# Nanobody design review: a Marinoscillum STAS/SEC14 domain-containing protein

The target was a STAS/SEC14 domain-containing protein from Marinoscillum.

Target sequence: MSSSITLKDTSGQTFFFCIPIYERGIIKCTWTGNLMEISPAKEAALSIVQQLKETGYTKVIDDNRLGSGPWPDFMDWLRTDWINALLKTNLKSYAHVVSPDTNAKQPAYEIFNQTIKNVDFVTFGSYDMALNWLEEN

Starting nanobody, numbered sequentially along the chain: QVQLVESGGGLVQPGGSLRLSCAASGSISSFSMVGWYRQAPGEQRESVASMLGDDETNYADSVKGRFTISRDNAKNTVALQMNSLKPEDTAVYYCHASTFLGADSSLYWGQGTQVTVSS

Predicted starting complex, target first:
Amino acid sequence: MSSSITLKDTSGQTFFFCIPIYERGIIKCTWTGNLMEISPAKEAALSIVQQLKETGYTKVIDDNRLGSGPWPDFMDWLRTDWINALLKTNLKSYAHVVSPDTNAKQPAYEIFNQTIKNVDFVTFGSYDMALNWLEEN
Amino acid sequence: QVQLVESGGGLVQPGGSLRLSCAASGSISSFSMVGWYRQAPGEQRESVASMLGDDETNYADSVKGRFTISRDNAKNTVALQMNSLKPEDTAVYYCHASTFLGADSSLYWGQGTQVTVSS
Repeated sequence: MSSSITLKDTSGQTFFFCIPIYERGIIKCTWTGNLMEISPAKEAALSIVQQLKETGYTKVIDDNRLGSGPWPDFMDWLRTDWINALLKTNLKSYAHVVSPDTNAKQPAYEIFNQTIKNVDFVTFGSYDMALNWLEEN
Repeated sequence: QVQLVESGGGLVQPGGSLRLSCAASGSISSFSMVGWYRQAPGEQRESVASMLGDDETNYADSVKGRFTISRDNAKNTVALQMNSLKPEDTAVYYCHASTFLGADSSLYWGQGTQVTVSS
């Protein structure tokens, strides 16, 4: 059953939402900017894969405008394990809306500016531009 | 089209207190999250405190026990009570409010208010 996913850290603070938007056929993810630990962050990234598999949707908007922090071990995992898991879904278009945090923005650019197996990963400075791009592609 | 305006910043001695306020031009009760970020010169902007919904609060470790976030939906304001201030709390403080439960996602920032903690 494809429903909203809300993830909390060990202190019970919500750090991530992943929501299927029925009227648009888009998986929408929001990072709240709260405390970030690698293990919960991996769980959040995998929930995107889960939602894609359950809905069959082909489009993701990943909103990181409140995000922050350095990400080296997480980035390595994203480039390998997570990308491979995404490629086993129906995903075609992944829009990453960047964090204003320079450290988070730089790693995002490395991962979210490429095409792999006909899946487009694109980075945007504007949520509205990202959403428009998904609607056109 | 919501505007957020901060007030209450200023110069205060270490150990002192300040109360920041953020007035919204639209209804703040409709936002999924409200909060405060700060940025010191040469540093990255960091989350200080946030409130999800009506009662789930989050605080940076560096301010826990000293700062308290609150919201007053009738007055359409968000506040940050800052006690036991330290020089490292010196920064521009920004209010923010956001919605993210639907397809459209609005995120608004205030202009910032300076807090300076120095003897």

All structures and changes in binding described here were predicted by computation, not measured.

## 1. F100R/L107I

Both mutations fell in the binder's CDR3. F100 lay against target F17 and T30, its backbone hydrogen-bonded to K28, while L107 rested on target R65 and L66. The variant ranked far lower than the starting design, which remained the running best. It could not be placed reliably on the target. Putting a charge where an aromatic ring had packed may have been costly, but neither mutation was tested alone.

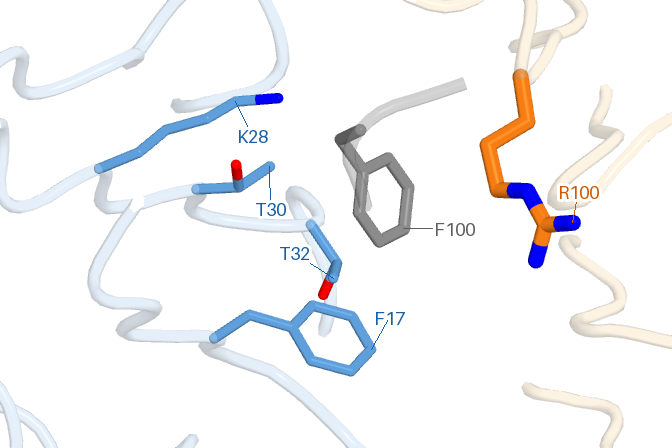
F100R laid onto the earlier design's pose, with the old side chain in gray, the new one in orange and target F17, K28, T30 and T32 in blue. The close-ups each come from a single predicted structure, whose polar contacts are dashed; the text follows the consensus of the predictions, so the two can differ.

## 2. D104Q

Binder D104, in CDR3, formed a salt bridge with target R24. With glutamine there, the design ranked about the same, and the mutation was not kept. Q104 lost the salt bridge and made a backbone hydrogen bond to target K28. Either the charge pair contributed little or the new bond offset its loss.

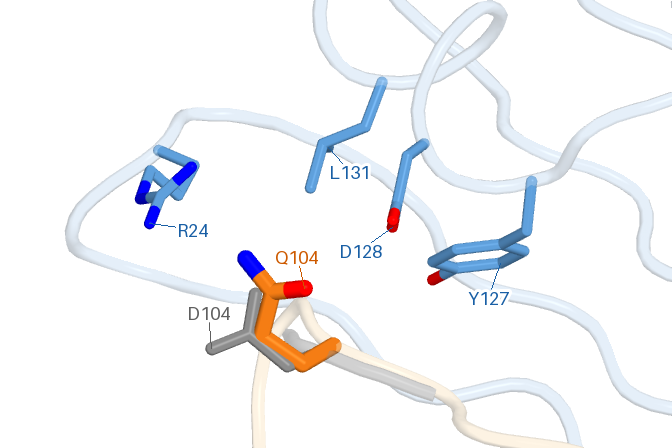
D104Q beside target R24, Y127, D128 and L131.

## 3. E56N/F100W

In the binder's CDR2, E56 formed a salt bridge with target K8 and hydrogen-bonded to the side chain and backbone of T14. Binder F100 sat on target F17 and T30. This variant was predicted to bind far more weakly than the running best and was dropped. No dependable model of the complex emerged. The lost charge pair, the larger ring or both could have been responsible.

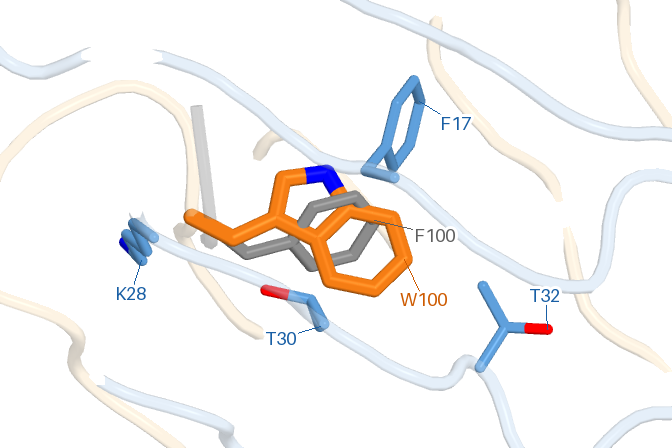
F100W with target F17, K28, T30 and T32.

## 4. N58T

Binder N58, in CDR2, touched target Q13 and N34 and hydrogen-bonded to the latter. Threonine left the ranking essentially unchanged, so the starting design stayed. T58 lay against the same residues and hydrogen-bonded to both, suggesting that either small polar side chain suited this polar patch.

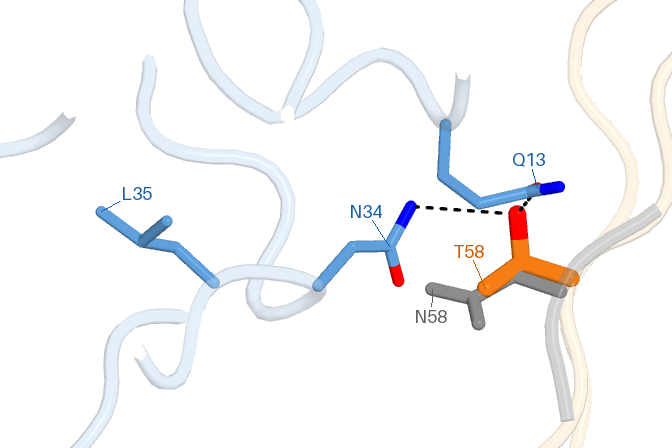
N58T near target Q13, N34 and L35.

## 5. L52F/T57P

Also in CDR2, L52 leaned on target T14 and F17, whereas T57 only grazed target Q13. The variant ranked lower than the running best and was set aside. Its position on the target was uncertain. Phenylalanine may have been too bulky, or proline may have disturbed the binder's backbone.

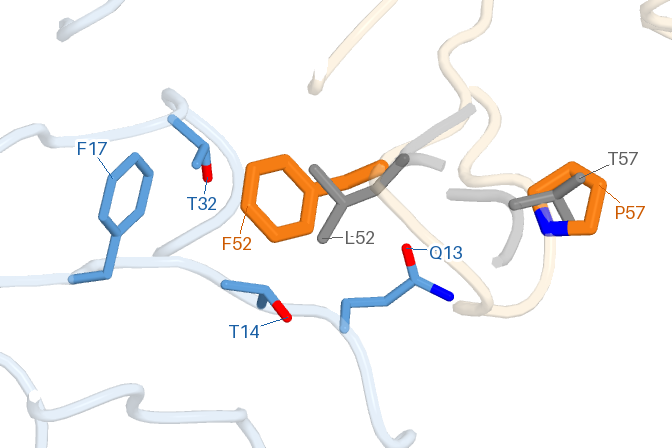
L52F/T57P with target Q13, T14, F17 and T32.

## 6. D104F

This mutation replaced binder D104, the salt-bridge partner of target R24, with an aromatic residue. The variant was predicted to bind more tightly and became the running best. F104 lay against target R24 and L131, both helical residues, and its backbone hydrogen-bonded to K28. Q104 had made that backbone bond without benefit, so the gain probably came from the ring covering nonpolar surface.

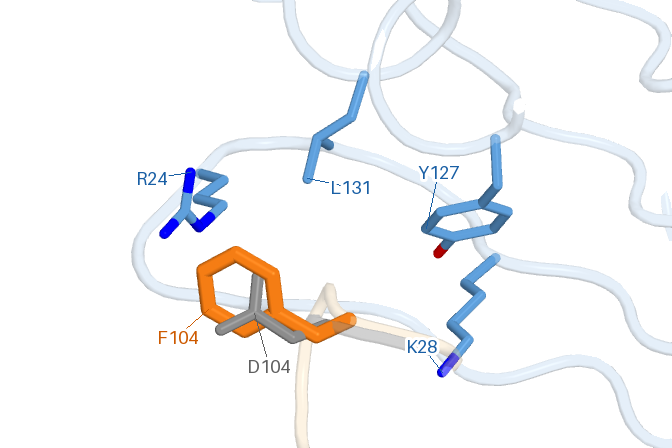
D104F among target R24, K28, Y127 and L131.

## 7. G102F/A103Q

In CDR3, G102 made a backbone hydrogen bond to target K28, while A103 touched target R24 and made a backbone hydrogen bond to Y127. The pair ranked lower than the D104F design and was not retained. Both bonds survived, Q103 reached target I21 and L131, and the backbone of binder N58 gained a bond to target Q13. These contacts did not explain the decline; the loop may have needed glycine's conformational freedom.

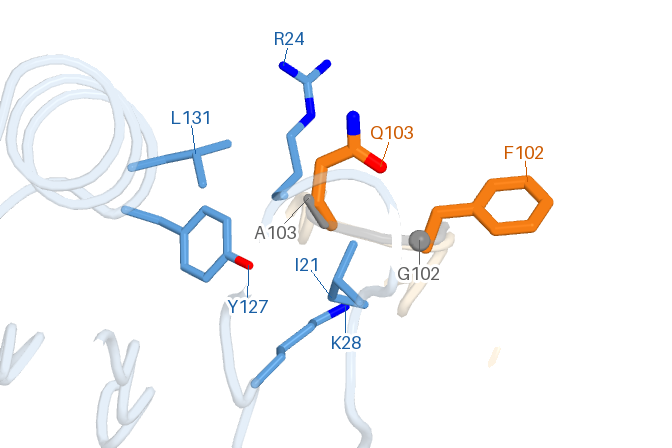
G102F/A103Q with target I21, R24, K28, Y127 and L131.

## 8. S32D/L52I

Binder S32, in CDR1, had no consistent contact with the target, and L52 rested on target T14 and F17. The variant ranked higher, and both mutations joined D104F in the running best. D32 likewise found no lasting partner. I52 kept target T14 and exchanged F17 for T32, while binder M33 picked up target L66. The branched isoleucine may have fitted better between the threonines, although an indirect effect of D32 could not be excluded.

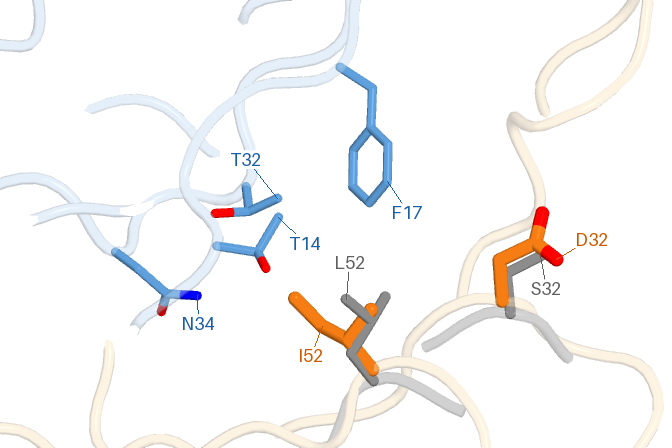
S32D/L52I with target T14, F17, T32 and N34.

## 9. Y59K/S105R

The backbone of binder Y59, in CDR2, hydrogen-bonded to target Q13. In CDR3, S105 hydrogen-bonded to target K28 and touched Y127. Predicted binding was far weaker, and the running best stood. The variant had no trustworthy bound arrangement. A long, positive arginine near target K28 and R65 could have caused crowding and repulsion, though Y59K may also have contributed.

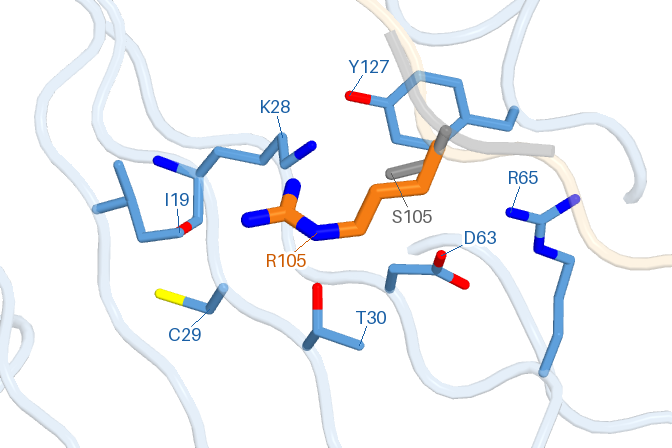
S105R laid onto the earlier design's pose, with target residues including K28, D63, R65 and Y127.

## 10. G102L/L107I

Binder G102 bonded through its backbone to target K28, and L107 lay across target R65 and L66. This variant ranked lower and was discarded. The new residues preserved those contacts, but binder F104 and S105 lost their hydrogen bonds to target K28, with S105 bonding to R65 instead. Binder framework residue Q44 also left target N103. One or both mutations may have shifted how CDR3 sat around K28.

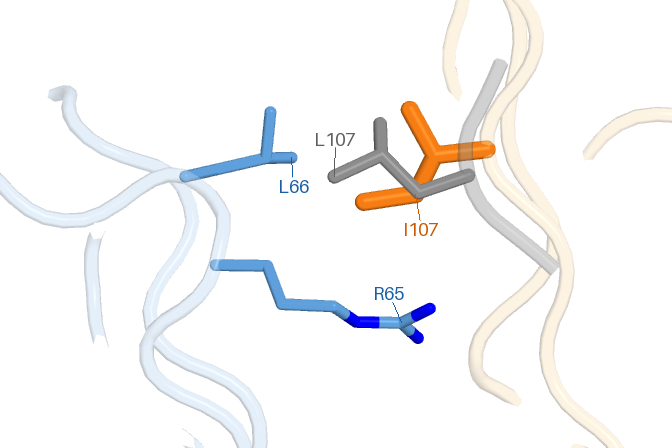
L107I beside target R65 and L66.

## 11. I52S/L107Y

Binder I52 contacted target T14 and T32, while L107 covered target R65 and L66. The variant ranked far lower than the running best and was not kept. S52 had no stable contact, whereas Y107 retained its neighbors and added a hydrogen bond to target D63.

Elsewhere, binder Y37 switched its hydrogen bond from the backbone of target L66 to that of T32, and binder S47 and N58 gained bonds to target N34 and T14, respectively. Binder M33 lost target L66, and Q44 lost target N103. The new polar contacts apparently could not make up for lost packing or the strain of fitting a tyrosine.

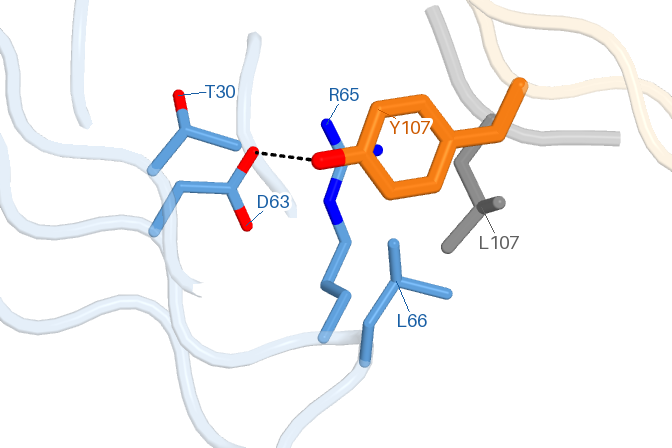
L107Y with target T30, D63, R65 and L66.

## 12. L101I/G102N

In CDR3, L101 touched target F17, and G102 made its backbone bond to target K28. The variant was predicted to bind more weakly, leaving the running best unchanged. N102 kept the bond, but I101 only brushed target I19, I21 and K28. Binder F104 lost its bond to K28, I52 lost target T32 and Q44 lost target N103, while S105 gained a bond to target R65. Looser packing at 101 and the removal of glycine were both plausible causes.

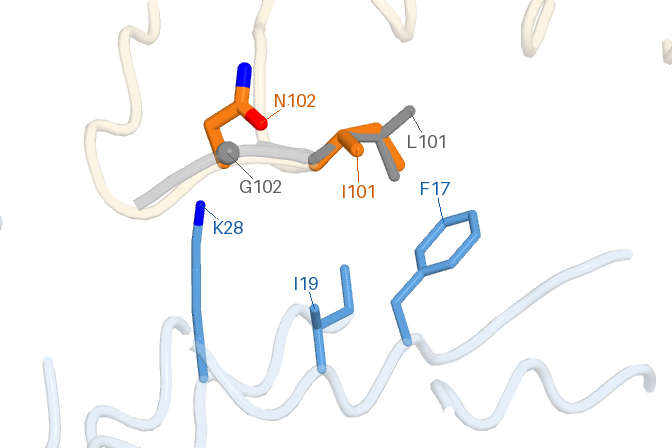
L101I/G102N near target F17, I19 and K28.

## 13. F100H/S105T

Binder F100 sat against target F17 and T30 with a backbone bond to K28, and S105 hydrogen-bonded to K28 while touching target Y127. Together the mutations ranked far lower, and neither was carried forward. H100 retained the contacts of phenylalanine. T105 stayed against Y127 but lost the K28 bond, and binder Q44 lost target N103. The more polar histidine may have been a poorer partner for F17, or the serine's bond may have mattered.

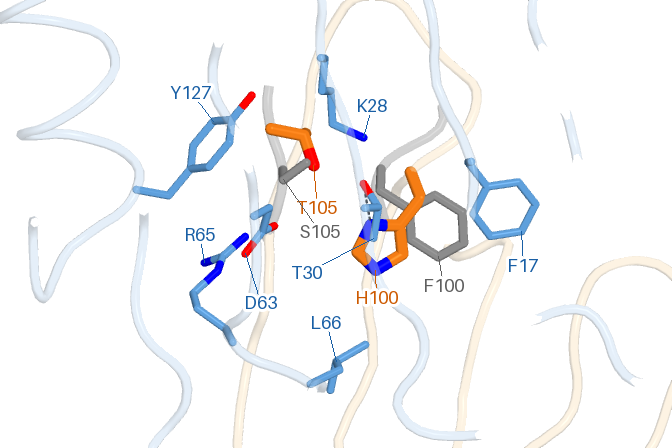
F100H/S105T with target residues including F17, K28, T30 and Y127.

## 14. M33L

Binder M33, in CDR1, spanned target T32 and L66. With leucine the design ranked lower, so methionine stayed. L33 touched only T32, suggesting that the shorter, branched side chain gave up useful contact with L66.

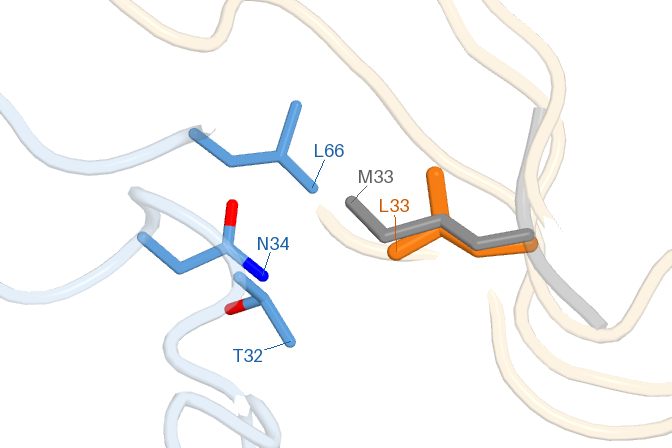
M33L with target T32, N34 and L66.

## 15. A103E/S106Y

In the running best, binder A103 made only a backbone hydrogen bond to target Y127, and S106, also in CDR3, skimmed target R65. The variant was predicted to bind more tightly and became the running best. E103 kept the backbone bond, lay against target I21 and R24, and formed a salt bridge with R24. Y106 made no persistent contact. Binder L101 gained target I19, while M33 and Y37 lost their hold on target L66.

Glutamate plausibly restored the charge pairing given up at 104 while leaving the phenylalanine in place, but its effect was not separated from that of S106Y.

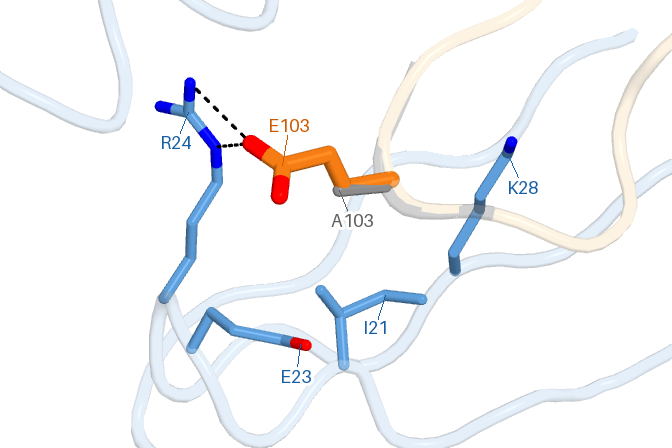
A103E beside target I21, E23, R24 and K28.

## 16. M33L

The same mutation was now made in a design where binder M33 only grazed target T32 and L66. It ranked about level with the running best and was not adopted. L33 rested on T32. With the L66 contact already faint, replacing methionine probably cost less than it had in variant 14.

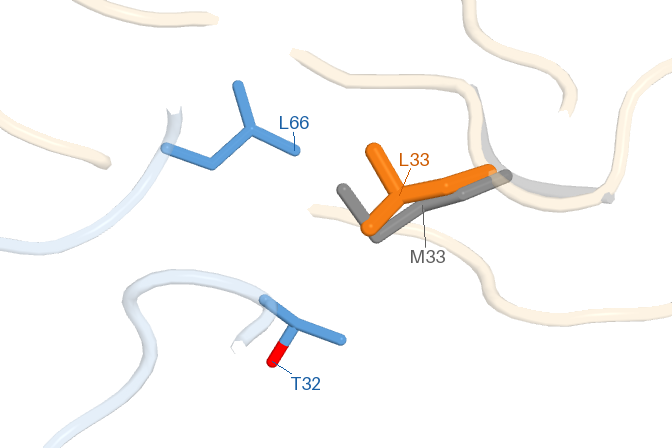
M33L with target T32 and L66.

## The best design

Variant 15 was the best overall. It carried S32D/L52I/A103E/D104F/S106Y, ranked far higher than the starting nanobody and had a confidently predicted interface.

Final sequence: QVQLVESGGGLVQPGGSLRLSCAASGSISSFDMVGWYRQAPGEQRESVASMIGDDETNYADSVKGRFTISRDNAKNTVALQMNSLKPEDTAVYYCHASTFLGEFSYLYWGQGTQVTVSS

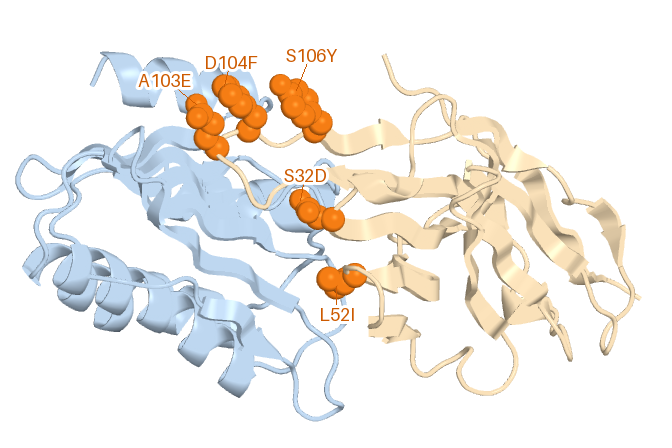
The whole final complex, with the target in pale blue, the binder in pale orange and the side chains that differ from the start as orange spheres.

## What this target wants from a binder

The predictions favored a CDR3 that combined nonpolar packing with hydrogen bonds to target K28, made by the backbones of binder F100, G102 and F104 and the side chain of S105. Binder F100 and L101 covered the target's strand surface at F17, I19 and T30, while L107 and framework W109 met target L66. An aromatic ring at binder 104, against target L131, was the only improvement traced to a single mutation. Glutamate at 103, facing target R24, was favored in combination with S106Y.

In CDR2, the preferred design had an aliphatic residue at 52 against target T14 and T32, introduced together with S32D. It also kept an acid at 56 for target K8 and T14, and a small polar residue at 58 for target Q13 and N34.

The predictions disfavored every variant that replaced binder F100, G102, S105 or L107, as well as those carrying E56N, L101I, T57P, Y59K, or phenylalanine or serine at 52. All were paired mutations, so the warning against any one is provisional. Extra hydrogen bonds did not by themselves improve predicted binding, and methionine at binder 33 appeared to matter only while it reached target L66.